The target is 3-hydroxyisobutyrate dehydrogenase: MFIVLKSVCSRAMASKTPVGFIGLGNMGNPMAKNLVKHGYPVIAYDVFPEACKEFQDLGAQVTDSPADVAERADRIITMLPSSPNAKEVYTGANGILKKVKKGSLLIDSSTIDPAVSKELAKAVEKMGAVFMDAPYFISFKK

The starting nanobody, numbered sequentially along its chain, is: QVQLVESGGGLVQPGRSLRLSCAASGYTVEDGYMAWYRQAPGKQRELVASILLDVFIKYADSVKGRFTISRDNGKNTVYLQMNSLKPEDTAVYYCNVGLRDYWGQGTQVTVSS

The predicted pose of the binder on its target:
């Protein structure tokens, strides 16, 4: 029965999955903090380094690019203020799609143009990853 | 390929309870986003409840305190416990994982005297 015990032990001892978090502004900051509070390893990026400093103090790993987040986490939440920001974060020169792994889940909670969201979903799917639109009821869609 | 199957709807009297289930395959509920939407006749589909990871749970104001979203990661299933049902809760209920344009058949909930 060692095989059964080993399997149960392995699943029971699994740590929480690392979560990439990109966009630490007014909306993203509280979300990322809640992930840290609940024991998720957070891999953080924001275009403004000052936004990341607080998360280093909380023990989060801060990266230099969205691509570096994608290298280190298979679940990535983006909380970005505009459609151009989202395009740059996903498809830019140092964007998520440069290092995204097949099978990753990209969860966009941003308030952006639905047509842009559809375009990003298509680009993500071409890389073998999954794009999810995860709006919060009150705050994310205007 | 992701597949979502809603179940648990029915006809009930006001004040009663129902539990809706959304069984997923090709998608791991533990690591992602799950939401319940509803659509009443002649109305737009509206978000009822959502859960993201273990951390972010939101409810529509009209159901807060009465409905509870939860999940069973072992069964890869998301639930909507609906207590104190009212006639205005009558709708087709759908689960969704944030995949635009991918909606199942839904499950009908009818609350009537």
């Amino acid at each position: 029965m060692f095989i059964v015990l080993k399997s149960v032990c392995s699943r029971a001892m699994a740590s929480k999955t690392p979560v990439g978090f990109i966009g630490l502004g007014n909306m993203g900051n509280p979300m990322a903090k809640n992930l840290v509070k609940h024991g998720y390893p957070v891999i953080a990026y924001d275009v403004f380094p000052e936004a990341c400093k607080e998360f280093q103090d909380l023990g989060a790993q801060v990266t230099d690019s969205p691509a570096d987040v994608a290298e280190r986490a298979d679940r990535i939440i983006t909380m970005l203020p505009s459609s151009p920001n989202a395009k740059e974060v996903y498809t830019g020169a140092n964007g998520i799609l440069k290092k995204v792994k097949k099978g990753s889940l990209l969860i966009d909670s941003s308030t952006i143009d639905p047509a842009v969201s559809k375009e990003l979903a298509k680009a993500v799917e071409k890389m073998g990853a999954v794009f999810m639109d995860a709006p919060y009821f009150i705050s994310f869609k205007k | 390929q992701v597949q979502l199957v809603e179940s648990g709807g029915g006809l009930v009297q006001p004040g009663r309870s129902l539990r809706l289930s959304c069984a997923a395959s090709g998608y791991t509920v533990e690591d992602g986003y799950m939401a319940w939407y509803r659509q009443a006749p002649g109305k737009q589909r509206e978000l009822v409840a959502s859960i993201l990871l273990d951390v972010f749970i939101k409810y529509a104001d009209s159901v807060k305190g009465r409905f509870t979203i939860s999940r069973d990661n072992g069964k890869n299933t998301v639930y909507l416990q609906m207590n104190s049902l009212k006639p205005e809760d009558t709708a087709v209920y759908y689960c969704n994982v944030g995949l635009r344009d991918y909606w199942g058949q839904g499950t009908q909930v009818t609350v009537s005297s």

All structures and effects on binding here are computational predictions, not measurements.

Problem: What happens when the binder takes tyrosine 33 to tryptophan in CDR1, with glycine 98 to phenylalanine and leucine 99 to glycine in CDR3?

Solution: Predicted binding is reduced. Trp33 extends beyond the target's Ala134 to Ile107, Met132 and Phe137, but Phe98 lacks the glycine's backbone hydrogen bond to target Asp133. Gly99 gives up an already marginal contact, and the binder shifts. The starting design remains the parent sequence.

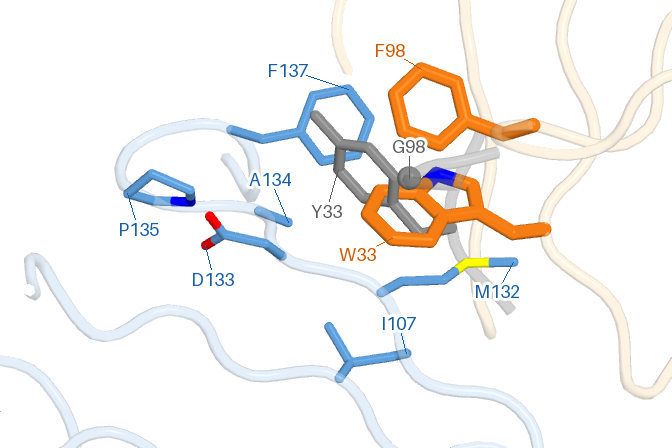
Tyrosine 33 to tryptophan and glycine 98 to phenylalanine near target Met132, Asp133 and Ala134, with old side chains gray, new ones orange and target residues blue. Throughout, dashed lines are the polar contacts of just the one model drawn; the text counts only contacts that most of the models share.

Problem: How does a variant fare with leucine 53 to tryptophan in CDR2, plus valine 97 to leucine and arginine 100 to tryptophan in CDR3?

Solution: Predicted affinity falls sharply, and no reliable binding arrangement emerges. In the parent sequence, Leu53 rests on the target's Val19, Val97 grazes Met132 and Arg100 lies against Lys118. Crowding by bulkier side chains is possible, but no single mutation can be blamed.

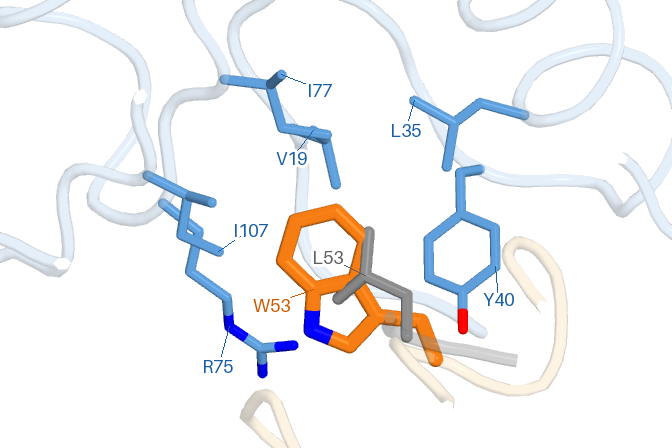
Leucine 53 to tryptophan among target Val19, Leu35 and Tyr40.

Problem: What follows from tyrosine 33 to leucine, with leucine 52 to phenylalanine and phenylalanine 56 to leucine in CDR2?

Solution: This variant is predicted to bind more weakly. Phe52 adds the target's Arg75, Ile77 and Leu105 to its contact with Ile107. However, Leu33 trades target Ala134 for Met132 and Phe137, and Leu56 leaves the helix bearing Met31 and Leu35 for Ile138 and Phe140. The binder shifts, and the new packing apparently fails to replace the old.

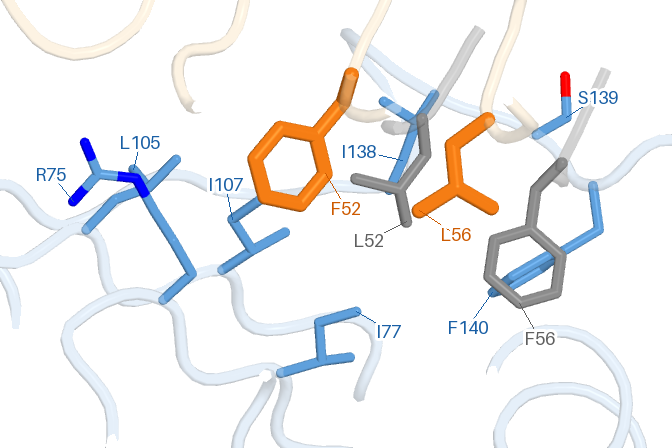
Phenylalanine 56 to leucine and leucine 52 to phenylalanine, with target Ile77, Ile107, Ile138 and Phe140.

Problem: What does arginine 100 to lysine do by itself?

Solution: It is computed to be unfavorable. Arg100 lies against the target's Lys118, whereas Lys100 finds no lasting partner. The binder moves, and its Asp31 loses a salt bridge to target Arg75. Both side chains are positive, so arginine's length and flat tip may matter more than its charge.

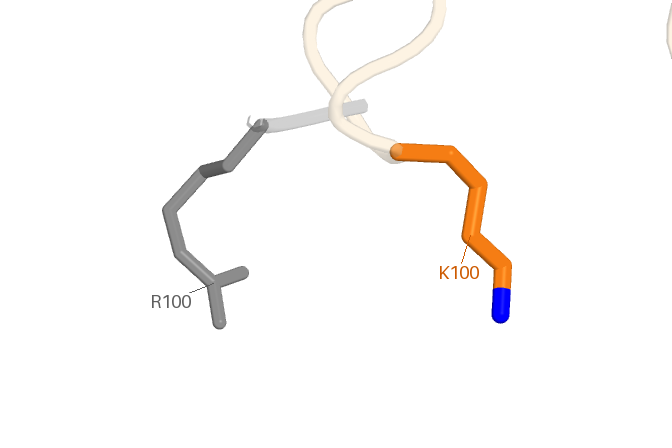
Arginine 100 to lysine, with the old binder laid onto the new pose and no target residue near enough to draw.

Problem: What about tyrosine 33 to tryptophan alone?

Solution: Predicted affinity falls. Trp33 keeps the target's Ala134 and adds Met132 and Phe137, yet the binder's Gly98 loses its backbone hydrogen bond to target Asp133. The larger ring may gain its packing at the expense of that close approach.

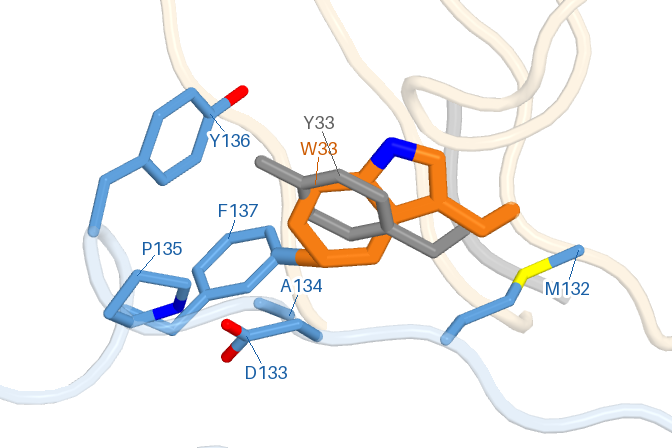
Tyrosine 33 to tryptophan beside target Met132, Ala134 and Phe137.

Problem: What comes of combining leucine 53 to threonine, phenylalanine 56 to arginine and arginine 100 to glutamate?

Solution: Predicted binding is greatly reduced, and the binder cannot be placed with confidence. In the parent sequence, Leu53 and Phe56 cover the target's nonpolar Val19, Met31 and Leu35, which probably suit polar replacements poorly. The charge reversal at binder position 100 may also contribute.

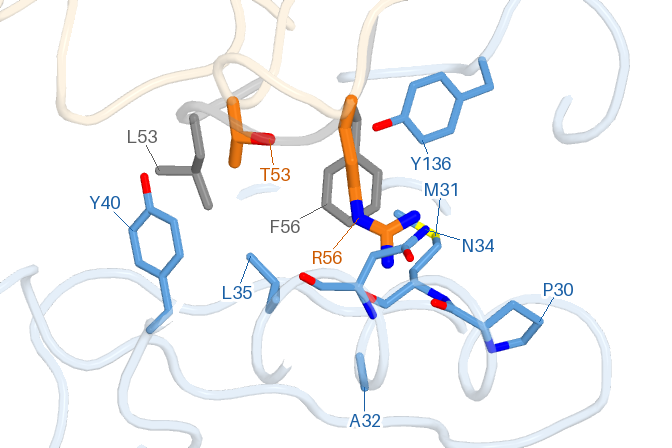
Phenylalanine 56 to arginine and leucine 53 to threonine, laid onto the parent pose near target Met31, Leu35 and Tyr40.

Problem: How does the binder respond to glycine 98 to tyrosine?

Solution: It is predicted to bind more weakly. Tyr98 settles against the target's Met132 but no longer pairs its backbone with Asp133. The binder's Tyr27 also loses target Met132, and Tyr33 moves there from Ala134. Glycine, having no side chain, probably lets the two backbones meet.

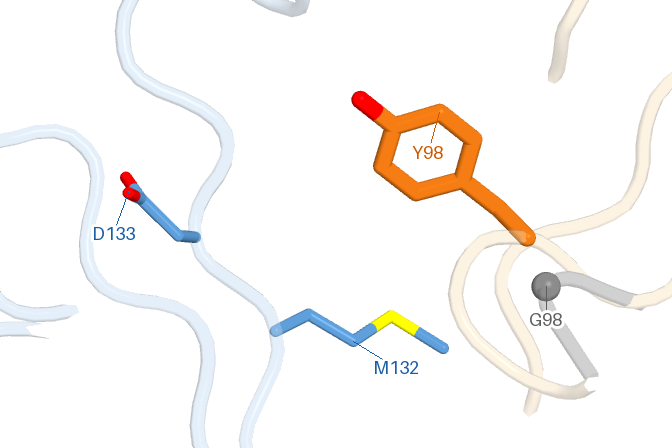
Glycine 98 to tyrosine near target Met132 and Asp133, with the old binder laid onto the new pose.

Problem: What is the effect of tyrosine 27 to phenylalanine in CDR1, together with leucine 53 to methionine and valine 97 to serine?

Solution: Predicted binding is improved. Met53 keeps the target's Val19, reaches Leu35 and Tyr40, and forms a backbone hydrogen bond with Tyr40, although the binder's Val55 loses target Leu35. Phe27 still packs against target Met132, and Ser97 only brushes it, as valine did. Flexible methionine may fit this nonpolar patch well, but its share of the gain is not isolated. All three mutations enter the parent sequence.

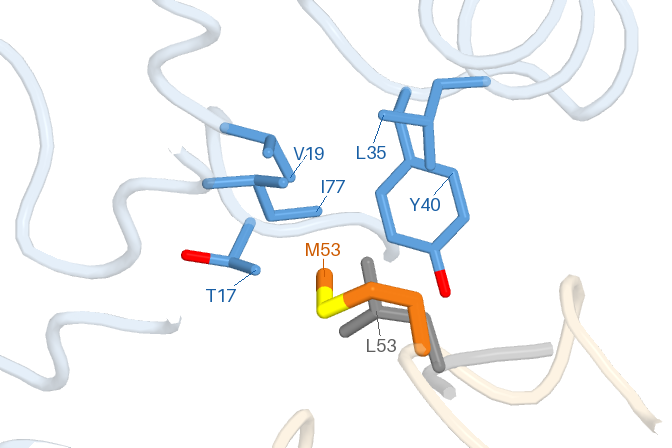
Leucine 53 to methionine among target Val19, Leu35 and Tyr40.

Problem: What does glycine 32 to tyrosine, in CDR1, do to this parent sequence?

Solution: Predicted affinity rises. The glycine makes only glancing contact, while Tyr32 packs against the target's Leu105, Val130 and Met132, probably covering underused nonpolar surface. The binder's Tyr33 gains a hydrogen bond to the backbone of target Pro135, framework Leu47 reaches target Ile138, and Val55 regains target Leu35. Some packing is lost, including that of binder Phe27 on target Met132. The mutation joins the parent sequence.

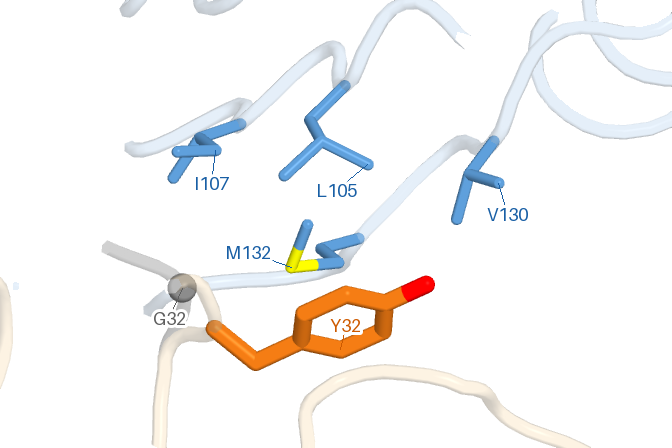
Glycine 32 to tyrosine beside target Leu105, Val130 and Met132.

Problem: How does tyrosine 33 to glutamate fare?

Solution: It is computed to be strongly unfavorable, leaving no dependable model of the complex. Tyr33 packs against the target's Ala134 and Pro135 and hydrogen-bonds to the proline's backbone. Glutamate lacks the ring and would bring negative charge near target Asp133, and either could explain the loss.

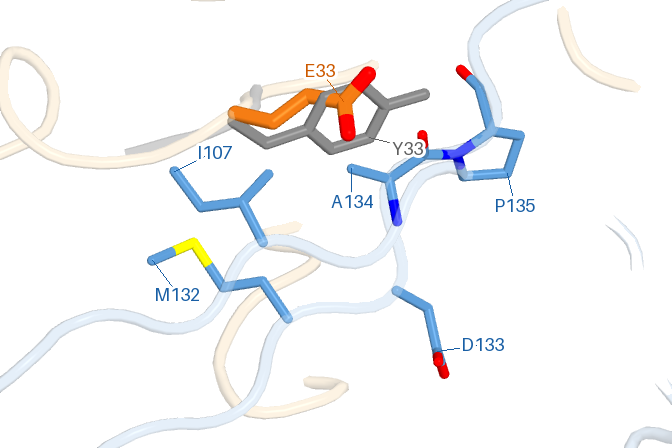
Tyrosine 33 to glutamate, laid onto the parent pose near target Asp133, Ala134 and Pro135.

Problem: What results from valine 55 to glutamine, phenylalanine 56 to tyrosine and tyrosine 59 to histidine, all in CDR2?

Solution: The variant is predicted to bind far more weakly, and its placement is uncertain. In the parent sequence, Val55 nestles among the target's Asn34, Leu35, His38 and Tyr40, Phe56 covers Met31, Leu35 and Tyr136, and Tyr59 just skims Ile138. Added polar groups may be costly to bury here, though the three effects cannot be separated.

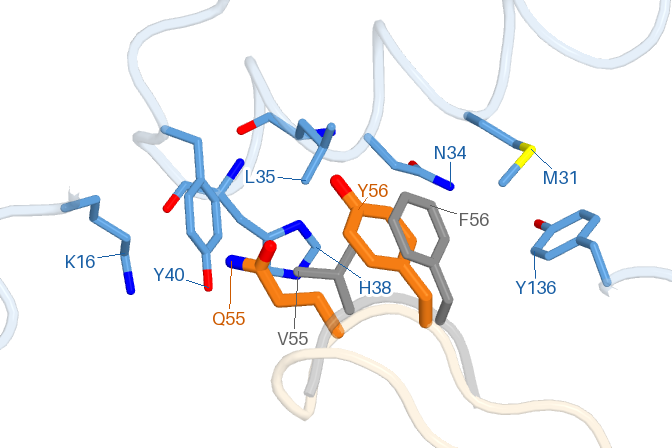
Phenylalanine 56 to tyrosine and valine 55 to glutamine, laid onto the parent pose by target Met31, Leu35 and His38.

Problem: What happens with aspartate 31 to asparagine, in CDR1?

Solution: Predicted binding is reduced. The binder's Asp31 forms a salt bridge with the target's Arg75, which neutral Asn31 hardly reaches. Binder Leu47 and Lys58 also lose target Ile138, and Val55 loses target Leu35. Since the two side chains are similar in shape, the charge is probably what counts.

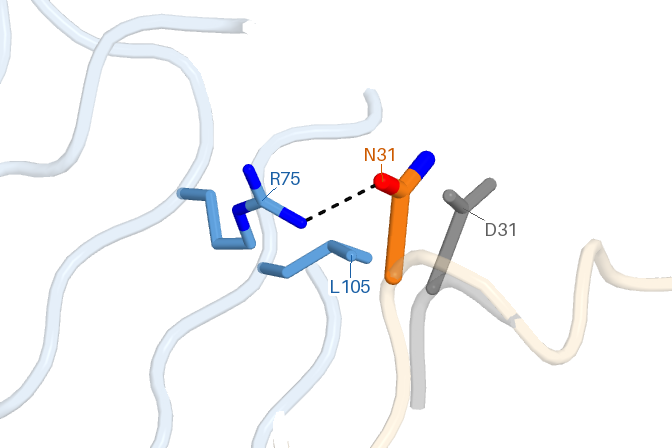
Aspartate 31 to asparagine near target Arg75 and Leu105.

Problem: What is the outcome of glycine 98 to valine?

Solution: Predicted affinity drops steeply, and no credible complex is found. Gly98 pairs its backbone with that of the target's Asp133. Valine is smaller than the rings tried here, but it branches next to the backbone and may likewise obstruct that pairing.

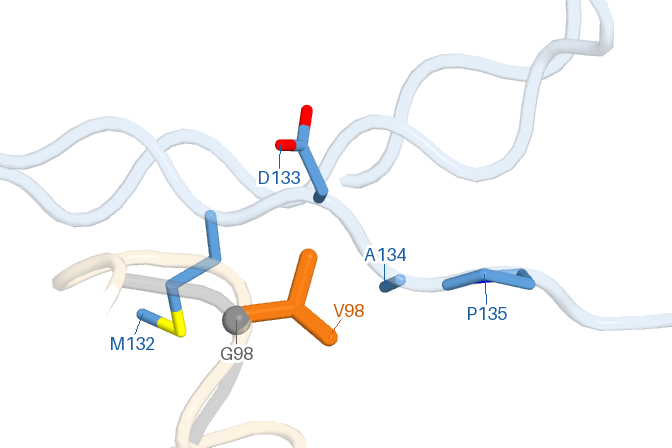
Glycine 98 to valine, laid onto the parent pose near target Met132 and Asp133.

Problem: How do phenylalanine 56 to leucine, lysine 58 to tyrosine in CDR2, and glycine 98 to tyrosine act together?

Solution: The combination is computed to be highly unfavorable, with no trustworthy binding position. It alters Phe56 on the target's Met31 and Leu35, Lys58 along target Tyr136 and Ile138, and Gly98 at target Asp133. Tyr98 alone lowered predicted binding in an earlier parent sequence, so it is a plausible contributor.

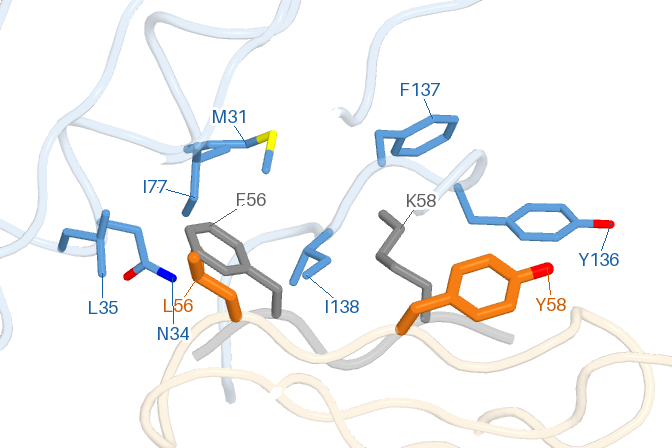
Phenylalanine 56 to leucine and lysine 58 to tyrosine, with target Met31, Leu35, Tyr136 and Ile138.

Problem: What does a variant with tyrosine 32 to serine, tyrosine 33 to tryptophan and glycine 98 to phenylalanine do?

Solution: Predicted binding is much reduced, and the interface cannot be modelled reliably. Serine is probably too small to replace Tyr32 on the target's Leu105, Val130 and Met132. The other mutations may disturb the hydrogen bonds to the target's backbone at Pro135 and Asp133.

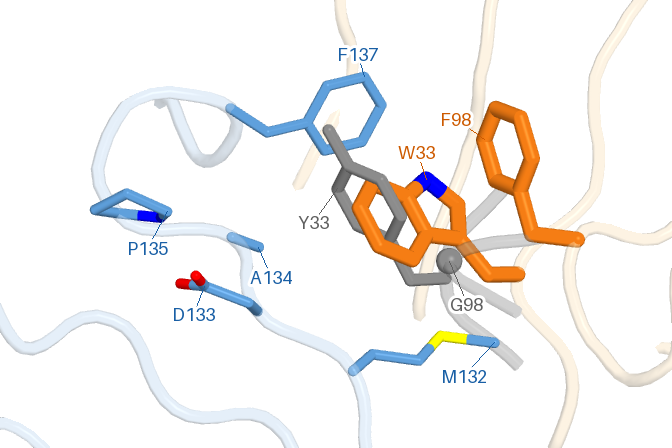
Tyrosine 33 to tryptophan and glycine 98 to phenylalanine near target Asp133, Ala134 and Pro135.

The best design carries tyrosine 27 to phenylalanine, glycine 32 to tyrosine, leucine 53 to methionine and valine 97 to serine, and is predicted to bind far more tightly than the start: QVQLVESGGGLVQPGRSLRLSCAASGFTVEDYYMAWYRQAPGKQRELVASILMDVFIKYADSVKGRFTISRDNGKNTVYLQMNSLKPEDTAVYYCNSGLRDYWGQGTQVTVSS

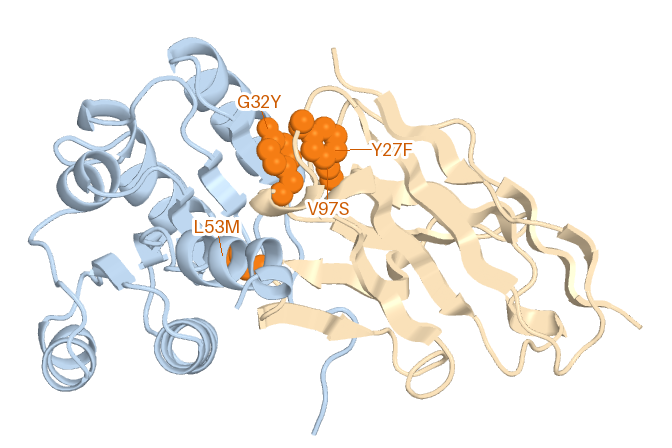
The whole final complex, with the target pale blue, the binder pale orange and side chains that differ from the start as orange spheres.

For this target, the predictions favor nonpolar packing held in place by a few polar links. In CDR1, they favor a negative Asp31 opposite the target's Arg75, an aromatic Tyr32 over target Leu105, Val130 and Met132, and Tyr33 at target Ala134 and Pro135. In CDR2, hydrophobic Leu52, Met53, Val55 and Phe56 cover the target's strand residues Val19, Ile77 and Ile107 and the helix around Leu35. Binder Lys58 and framework Leu47 meet target Ile138. In CDR3, the predictions favor Gly98 for backbone pairing with target Asp133, and arginine at 100 beside target Lys118.

They argue against giving binder position 98 a side chain, removing the charge at 31, or replacing Tyr33 with a larger or acidic residue. More tentatively, they discourage polar residues at binder positions 53, 55 and 56. Extra packing tends to be favored only when the existing hydrogen bonds and salt bridge survive.